User: A tyrosine on one strand of the target lies at the middle of this site, surrounded by nonpolar side chains from an 86-residue minibinder. The target is a POTRA domain-containing protein from Comamonadaceae.

Target sequence: MPKSCPEKKKYRVLLKRAALAIALIVGGWYFVTPTYDRSHYSPRRVYRLDYYEASWLQRLTHMDMRYPHVIRLYRVEPRTLLGTSDVVDLWINGQLYWYLNPPMNKVRVGRDVVFENIPPECADCPPLTDAEIMP

Starting binder: MKANYEEIRKKGYNILQMIDPEKGEPVPAFEDKEGNIFVIYPNKKPVEVEVFTKDIVMVFLIKNKDKKTILEILEEAVKKFKKKKQ

In silico complex, binder last:
Amino acid sequence: MPKSCPEKKKYRVLLKRAALAIALIVGGWYFVTPTYDRSHYSPRRVYRLDYYEASWLQRLTHMDMRYPHVIRLYRVEPRTLLGTSDVVDLWINGQLYWYLNPPMNKVRVGRDVVFENIPPECADCPPLTDAEIMP
Amino acid sequence: MKANYEEIRKKGYNILQMIDPEKGEPVPAFEDKEGNIFVIYPNKKPVEVEVFTKDIVMVFLIKNKDKKTILEILEEAVKKFKKKKQ
């Protein structure tokens, strides 16, 4: 009489190993991947800042921070990464400043994140109106 | 409340839009040549101006009884700031 099918037992071991490998890959990816939080657009929506909560790995190396984040600056069309910050603590000073002097060429988040020398949003557009500056 | 941002720019300020990343409400802000940032909350009563320096944050309350412009509020805040800095 064949006992509990050696082939069936081997198949279950392979499935368990595959499941473990997938879990390690997913867990590893989660551990090193910053989590999207929110976005803020420039006044004419040419540029966008994306805020990411720091990854688990980044938190381990920045445990003195309360709200560790990474900030990325994009041009919206075509979608282009223009810059990324180091890990910064948004707890102590996370205020976003869009510099609006024509042409706009800088954006700042607190003291620690400055993206300089970005092209103007629109070379030929009229200056922003008072309503566009403070809707 | 009226603002003349071009006149403020001509007086040597960088014109900024400040956004609190958690609340998302835009407010006007102005950077002087020394790097001090004057954030104006025009919808508060009294009008509140926060001044961010290298070292500290100062808060000034400005009565808006006479429907002051943003420029007038800024100039009053700058005057108060310079007096306290002494």

How do they fit together?

Expert: Every structure and binding outcome here is predicted, and none is measured. That tyrosine is target Tyr97, touched by binder Leu16, Met18, Ala29 and Ile37. The binder's first strand pairs with the target's backbone, joining binder Ile15, Gln17 and Ile19 to target Leu100, Trp98 and Leu96. Each round edits the parent, meaning the best binder so far.

User: What happens with Glu22 to Asn?

Expert: This binder loop residue only grazes target Arg38. The edit is predicted to be tolerated, and the parent stays. Asn22 finds no lasting contact, so there seems to be little here to lose.

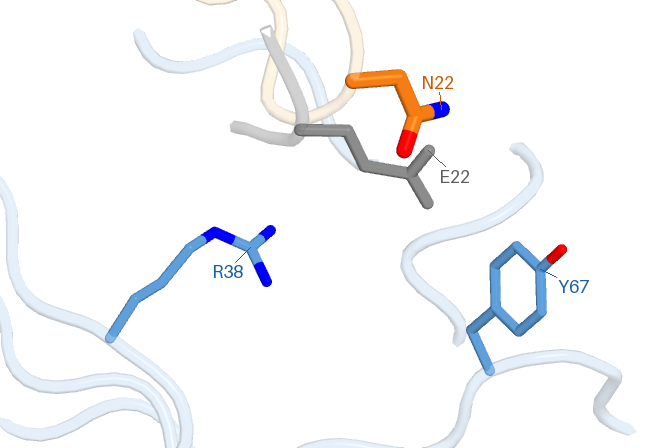
Binder Glu22 to Asn, with the old side chain gray, the new one orange, and target Arg38 and Tyr67 blue. In every panel, a dashed line is a polar contact in that particular model; some don't hold up in repeat predictions, and the text doesn't count them.

User: And Val27 to Ala, on the binder's second strand?

Expert: Val27 has no stable contact with the target. The variant is superior by the score and becomes the parent. Ala27 has none either, but packing appears elsewhere: binder Gln17 against target Ile133, binder Ile19 against target His40, and binder Pro26 against target Met134. The smaller side chain may let its neighbors settle differently.

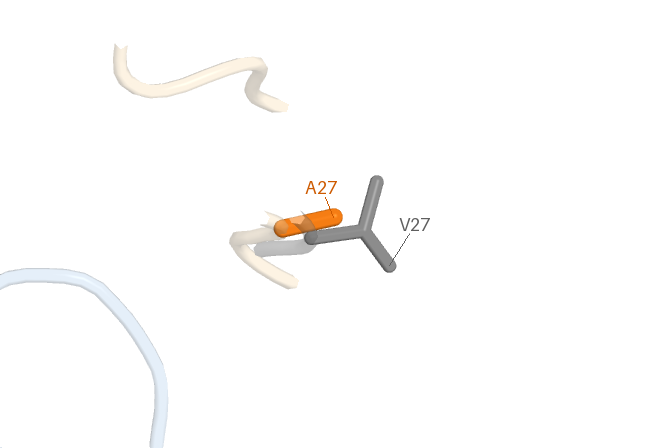
Binder Val27 to Ala, with no target residue near enough to draw.

User: What about Leu16 to Val?

Expert: Leu16, on the binder's first strand, rests against target Tyr97 and Tyr99. The variant is a poorer predicted binder and is dropped. Valine still meets both rings, but the newly gained packing on target Ile133 and His40 disappears. A shorter side chain that branches nearer the backbone may shift how the strand sits.

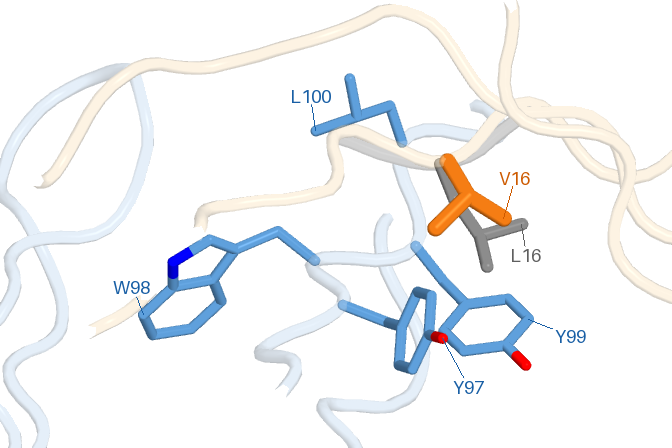
Binder Leu16 to Val beside target Tyr97, Trp98, Tyr99 and Leu100.

User: How does Leu61 to Thr fare?

Expert: Leu61, on the binder's fifth strand, does not engage the target. The result is level by the score, so leucine remains. Threonine also stays off the interface, which probably explains the indifference, although binder Ile15 loses its packing against target Leu100.

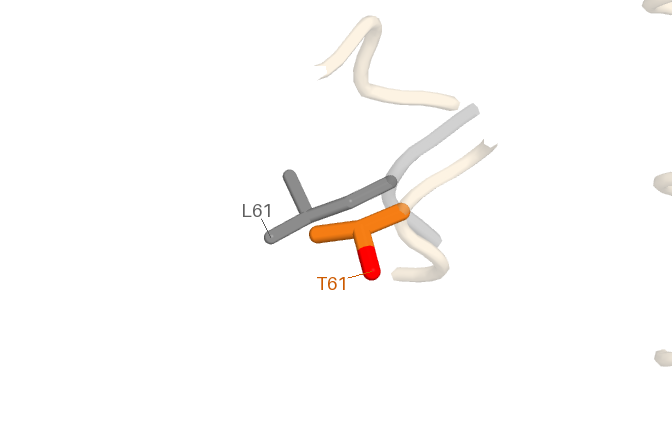
Binder Leu61 to Thr, with no target residue within drawing range.

User: What does Pro26 to Ser do?

Expert: This binder loop proline lies against target Met134 and Pro135. Serine is predicted to be tolerated but is not adopted. It only brushes those residues, and binder Ile15 again stops packing on target Leu100. Close packing at the target's tail appears dispensable at this position.

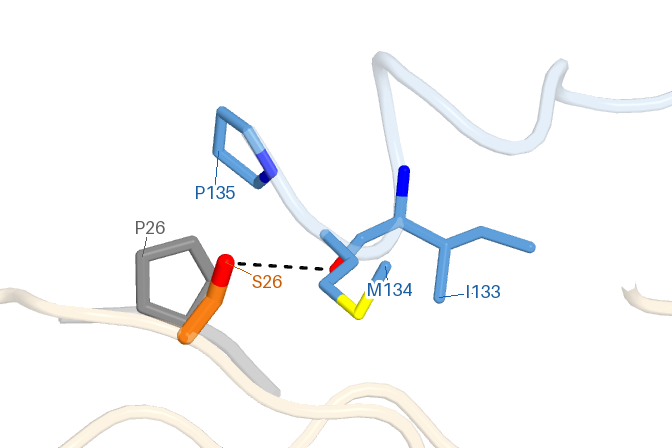
Binder Pro26 to Ser near target Ile133, Met134 and Pro135.

User: And Glu31 to Leu?

Expert: Glu31, on the binder's second strand, both leans on target Tyr99 and hydrogen-bonds to it. The variant is inferior by the score and is set aside. Leucine keeps the packing but cannot make the bond, a likely source of the cost. The packing of binder Ile15 on target Leu100 also goes, though earlier rounds tolerate that.

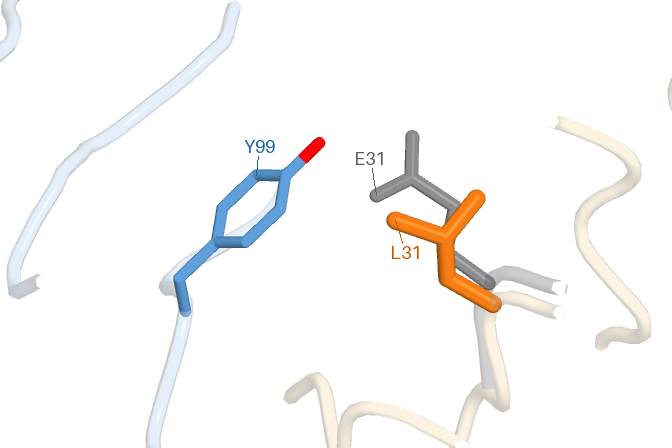
Binder Glu31 to Leu beside target Tyr99.

User: What comes of Pro21 to Leu?

Expert: Pro21, in the loop after the binder's first strand, touches target Gly94 while its backbone hydrogen-bonds to target Arg38. The variant is a comparable predicted binder, so proline stays. Leucine keeps those contacts, reaches target His40, Tyr51 and Leu90, and adds a backbone bond to Gly94. However, binder Ile19 leaves target His40 and binder Pro26 leaves target Met134, so gains and losses may cancel.

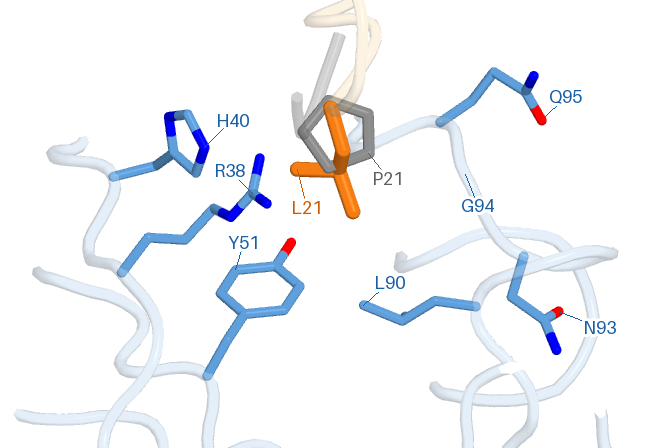
Binder Pro21 to Leu among target Arg38, His40, Tyr51, Leu90 and Gly94.

User: How about Leu16 to Tyr?

Expert: The parent's Leu16 sits against target Tyr97 and Tyr99. This edit is predicted to be severely damaging and is discarded. The binder cannot be placed with confidence, so there are no new contacts to read. With valine also poorer, the position plausibly needs something close to leucine's size and shape.

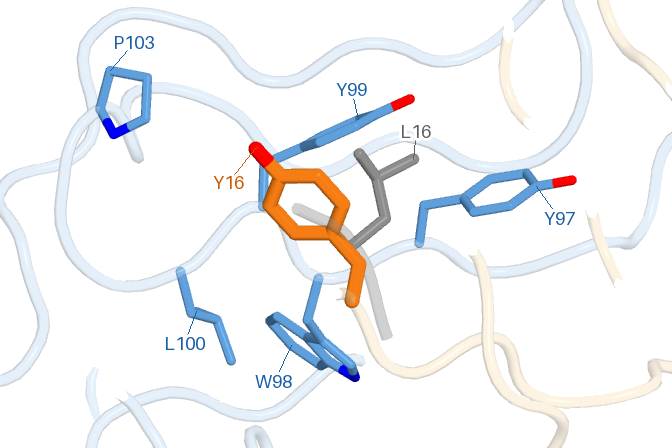
Binder Leu16 to Tyr with target Tyr97, Trp98, Tyr99, Leu100 and Pro103.

User: And Ile37 to Phe?

Expert: Ile37, on the binder's third strand, contacts target Tyr97. The variant is a better predicted binder and takes over as parent. Phe37 holds Tyr97 and extends to target Arg108 and Arg111, while the backbones of binder Gly35 and Phe52 gain hydrogen bonds to Arg111. Binder Ile15 gives up its packing on target Leu100. Aromatic rings sit well against arginine, and engaging this pair probably accounts for the gain.

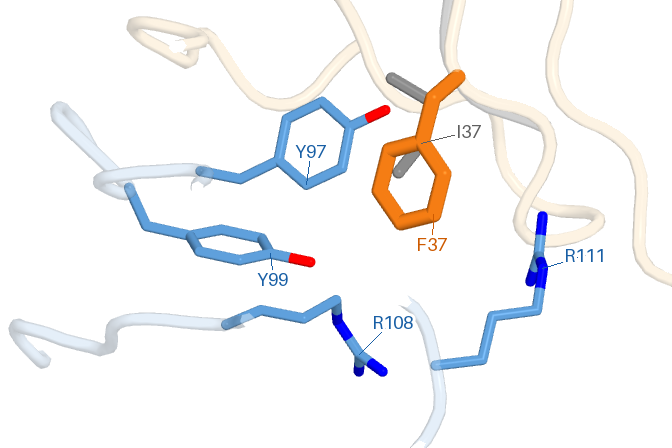
Binder Ile37 to Phe with target Tyr97, Tyr99, Arg108 and Arg111.

User: What happens with Ile19 to Met?

Expert: Ile19, on the binder's first strand, touches target His40 and Leu96 and pairs with the backbone of Leu96. The edit is predicted to be damaging, so isoleucine is kept. Methionine preserves the Leu96 interactions but misses His40. Isoleucine's branched, strand-favoring shape may bridge the two better than a flexible chain does.

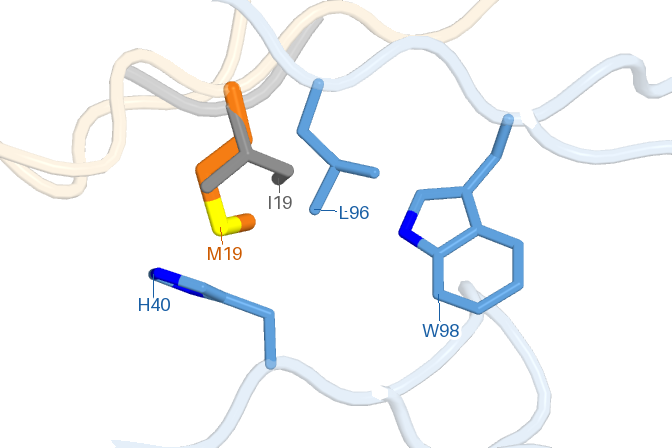
Binder Ile19 to Met near target His40, Leu96 and Trp98.

User: What about Glu31 to Phe?

Expert: Binder Glu31 still has its hydrogen bond and packing with target Tyr99. The variant is far inferior by the score and goes no further. No reliable arrangement of the complex emerges. Like leucine, phenylalanine cannot supply that bond, and its bulk may add a further penalty.

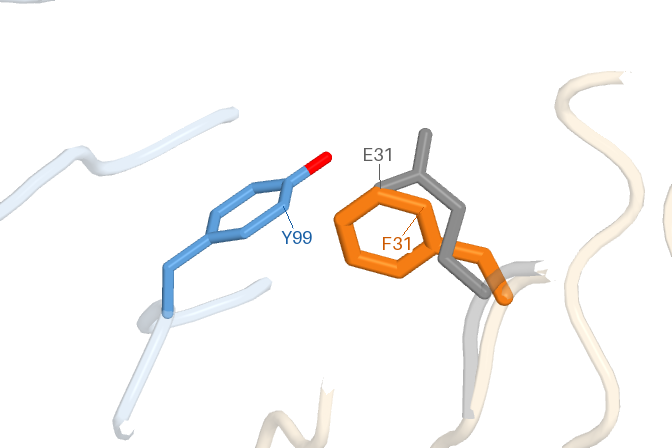
Binder Glu31 to Phe, laid onto the parent's pose beside target Tyr99.

User: How does Gln17 to Ile turn out?

Expert: Gln17, midway along the binder's first strand, pairs with the backbone of target Trp98, and its side chain hydrogen-bonds to the backbones of target Glu132 and Ile133. The variant is a much poorer predicted binder and is rejected. Isoleucine keeps the pairing and packs against target Leu100 and Ile133, but the side-chain bonds vanish. Binder Ile19 also loses target His40, and binder Phe37 and Phe52 lose target Arg111. The amide seems to anchor the binder to the target's C-terminal helix in a way nonpolar packing does not replace.

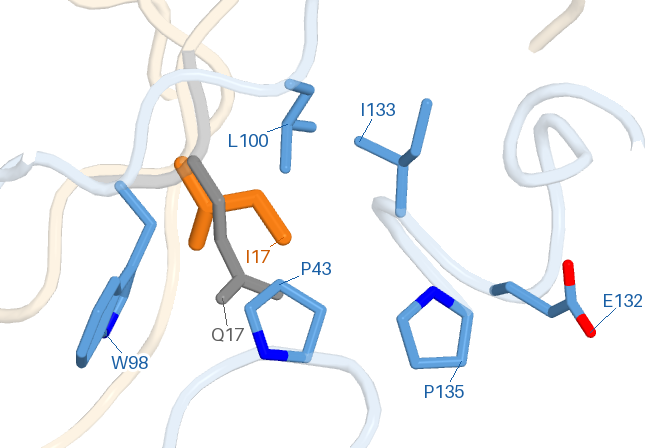
Binder Gln17 to Ile among target Trp98, Leu100, Glu132 and Ile133.

User: And Pro21 to Phe?

Expert: Binder Pro21 still touches target Gly94 and bonds through its backbone to target Arg38. The edit is predicted to be advantageous and is carried forward. Phe21 retains both, packs against target Arg38, Tyr51, Tyr67, His69 and Leu90, and adds a backbone bond to Gly94. Binder Asp20 and Glu22 gain hydrogen bonds to target Gln95 and Tyr67, respectively. Leucine makes the same Gly94 bond on an earlier parent without benefit, so the ring's fit in this aromatic pocket is the likelier explanation.

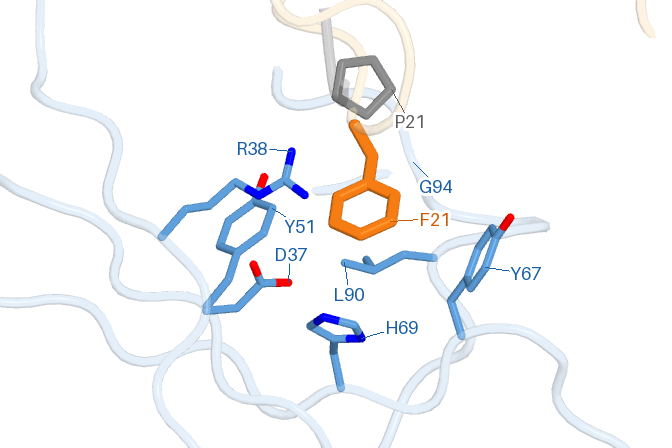
Binder Pro21 to Phe among target Arg38, Tyr51, Tyr67, His69, Leu90 and Gly94.

User: What does Lys54 to Arg do?

Expert: This binder loop lysine makes only glancing contact with target Arg111. The variant is about equal by the score, leaving the parent unchanged. Arg54 packs against Arg111 but brings like charges together, and the two effects may offset each other.

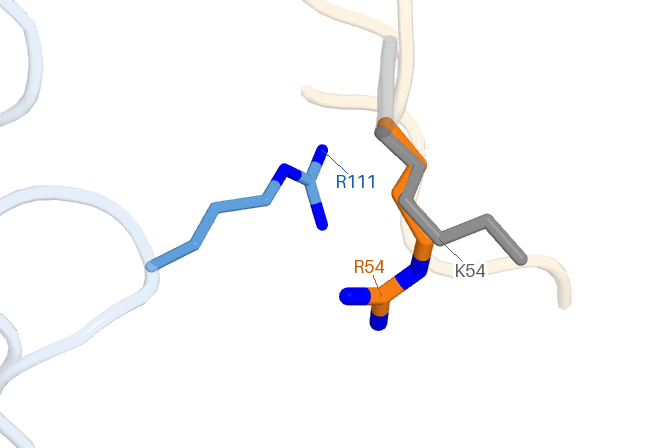
Binder Lys54 to Arg beside target Arg111.

User: How about Phe37 to Asp?

Expert: The binder's ring lies against target Tyr97, Arg108 and Arg111. Aspartate is predicted to be tolerated, though the parent keeps phenylalanine. Asp37 touches and hydrogen-bonds to Tyr97 and forms salt bridges with both arginines. Binder Glu31 also gains a salt bridge to target Arg108, and binder Ile15 regains its packing on target Leu100. Charge pairing apparently serves this patch about as well as aromatic packing.

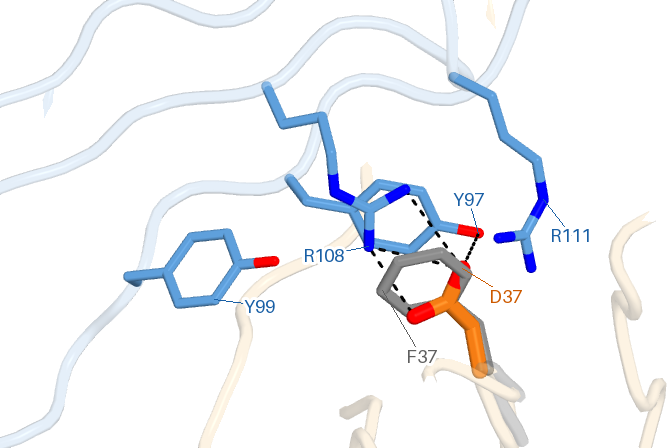
Binder Phe37 to Asp with target Tyr97, Tyr99, Arg108 and Arg111.

User: And Val39 to Ile?

Expert: Val39, on the binder's third strand, just reaches target Tyr97. The variant is a similar predicted binder and is not retained. The longer isoleucine does pack against the ring, but Tyr97 may be well enough covered already.

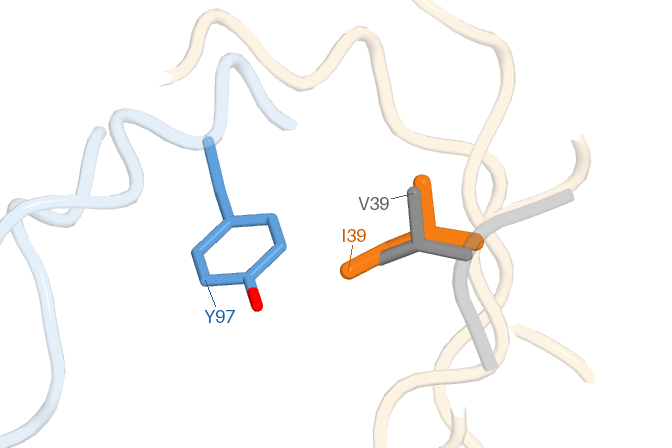
Binder Val39 to Ile beside target Tyr97.

User: What comes of Phe21 to Tyr?

Expert: Binder Phe21 occupies the pocket formed by target Arg38, Tyr51, Tyr67, His69, Leu90 and Gly94. The result is essentially even by the score, so phenylalanine stays. Tyrosine keeps the backbone bonds and most of the packing, and adds hydrogen bonds to target Asp37 and His69. These may only repay the cost of taking its hydroxyl out of water.

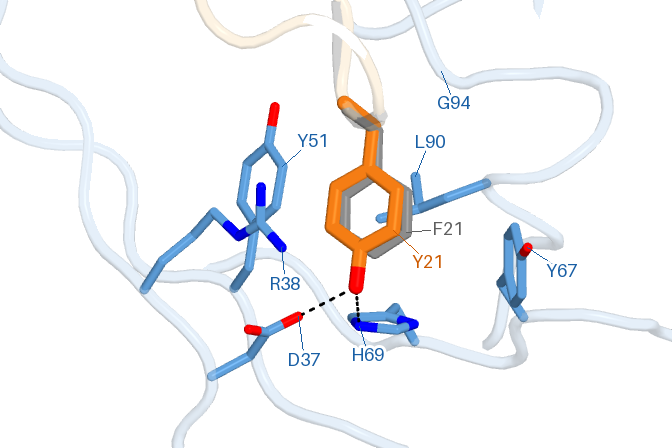
Binder Phe21 to Tyr among target Asp37, Arg38, Tyr51, Tyr67 and His69.

User: What about Glu22 to Asp?

Expert: Binder Glu22 now rests on target Tyr67 and hydrogen-bonds to it. The edit is predicted to be neutral, and the parent stands. The shorter aspartate holds no persistent contact, suggesting that this link contributes little.

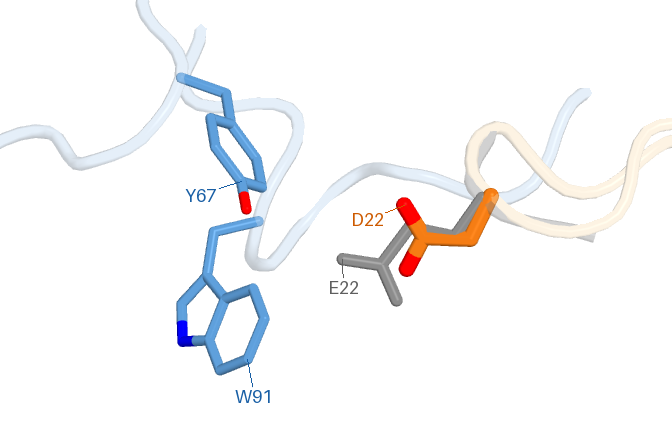
Binder Glu22 to Asp near target Tyr67 and Trp91.

User: And Arg9 to Asp?

Expert: Arg9, on the binder's first helix, lies against target Asn101. The charge reversal is predicted to be tolerated but is not kept. Asp9 hydrogen-bonds to Asn101, binder Tyr5 and Ile15 reach target Leu128, and Tyr5 bonds to target Asp130. The contacts do not explain why these additions bring no gain.

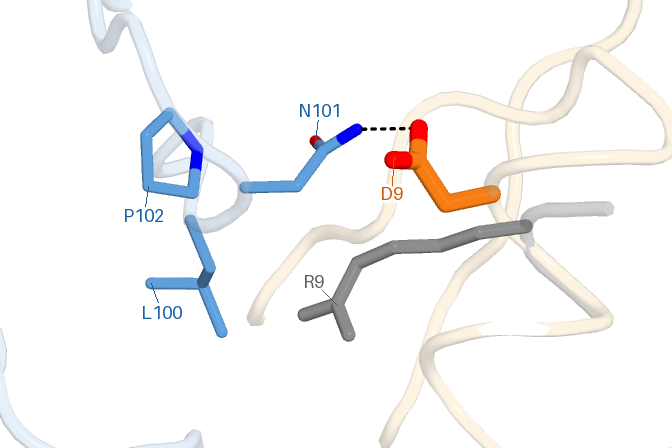
Binder Arg9 to Asp near target Leu100, Asn101 and Pro102.

User: Which design comes out best overall?

Expert: It combines Val27 to Ala, Ile37 to Phe and Pro21 to Phe. It is a far better predicted binder than the starting design, with a confidently modelled interface.

Final binder: MKANYEEIRKKGYNILQMIDFEKGEPAPAFEDKEGNFFVIYPNKKPVEVEVFTKDIVMVFLIKNKDKKTILEILEEAVKKFKKKKQ

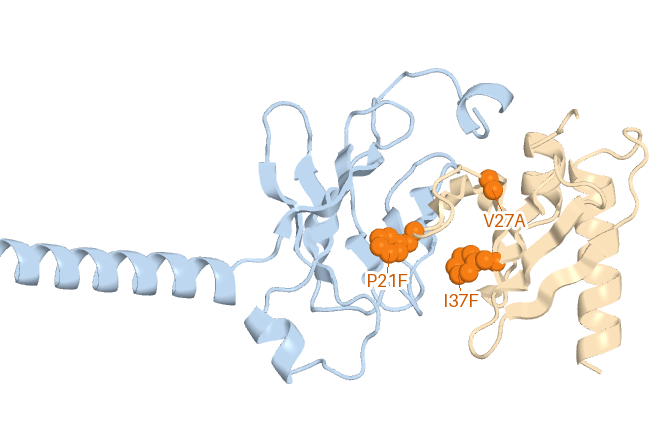
The final complex, with the target pale blue, the binder pale orange, and side chains that differ from the start as orange spheres.

User: So what does this target want from a binder?

Expert: The predictions favor a binder strand paired along target Leu96 to Leu100. On it, they favor Leu16 against target Tyr97 and Tyr99, Gln17 bonding to the backbone around target Ile133, and Ile19 spanning target His40 and Leu96. Alongside, binder Glu31 supplies a hydrogen bond to target Tyr99.

Around that core, they favor phenylalanine or tyrosine at binder position 21, filling the pocket by target Tyr51 and Tyr67, and phenylalanine or aspartate at binder position 37, engaging target Arg108 and Arg111. A small alanine at binder position 27 seems to help indirectly. The edits tried at binder positions 9, 22, 26, 39, 54 and 61 change little, even when they add contacts.

They argue against shortening or enlarging binder Leu16, swapping Ile19 for flexible methionine, and trading the polar side chains of Gln17 or Glu31 for nonpolar ones.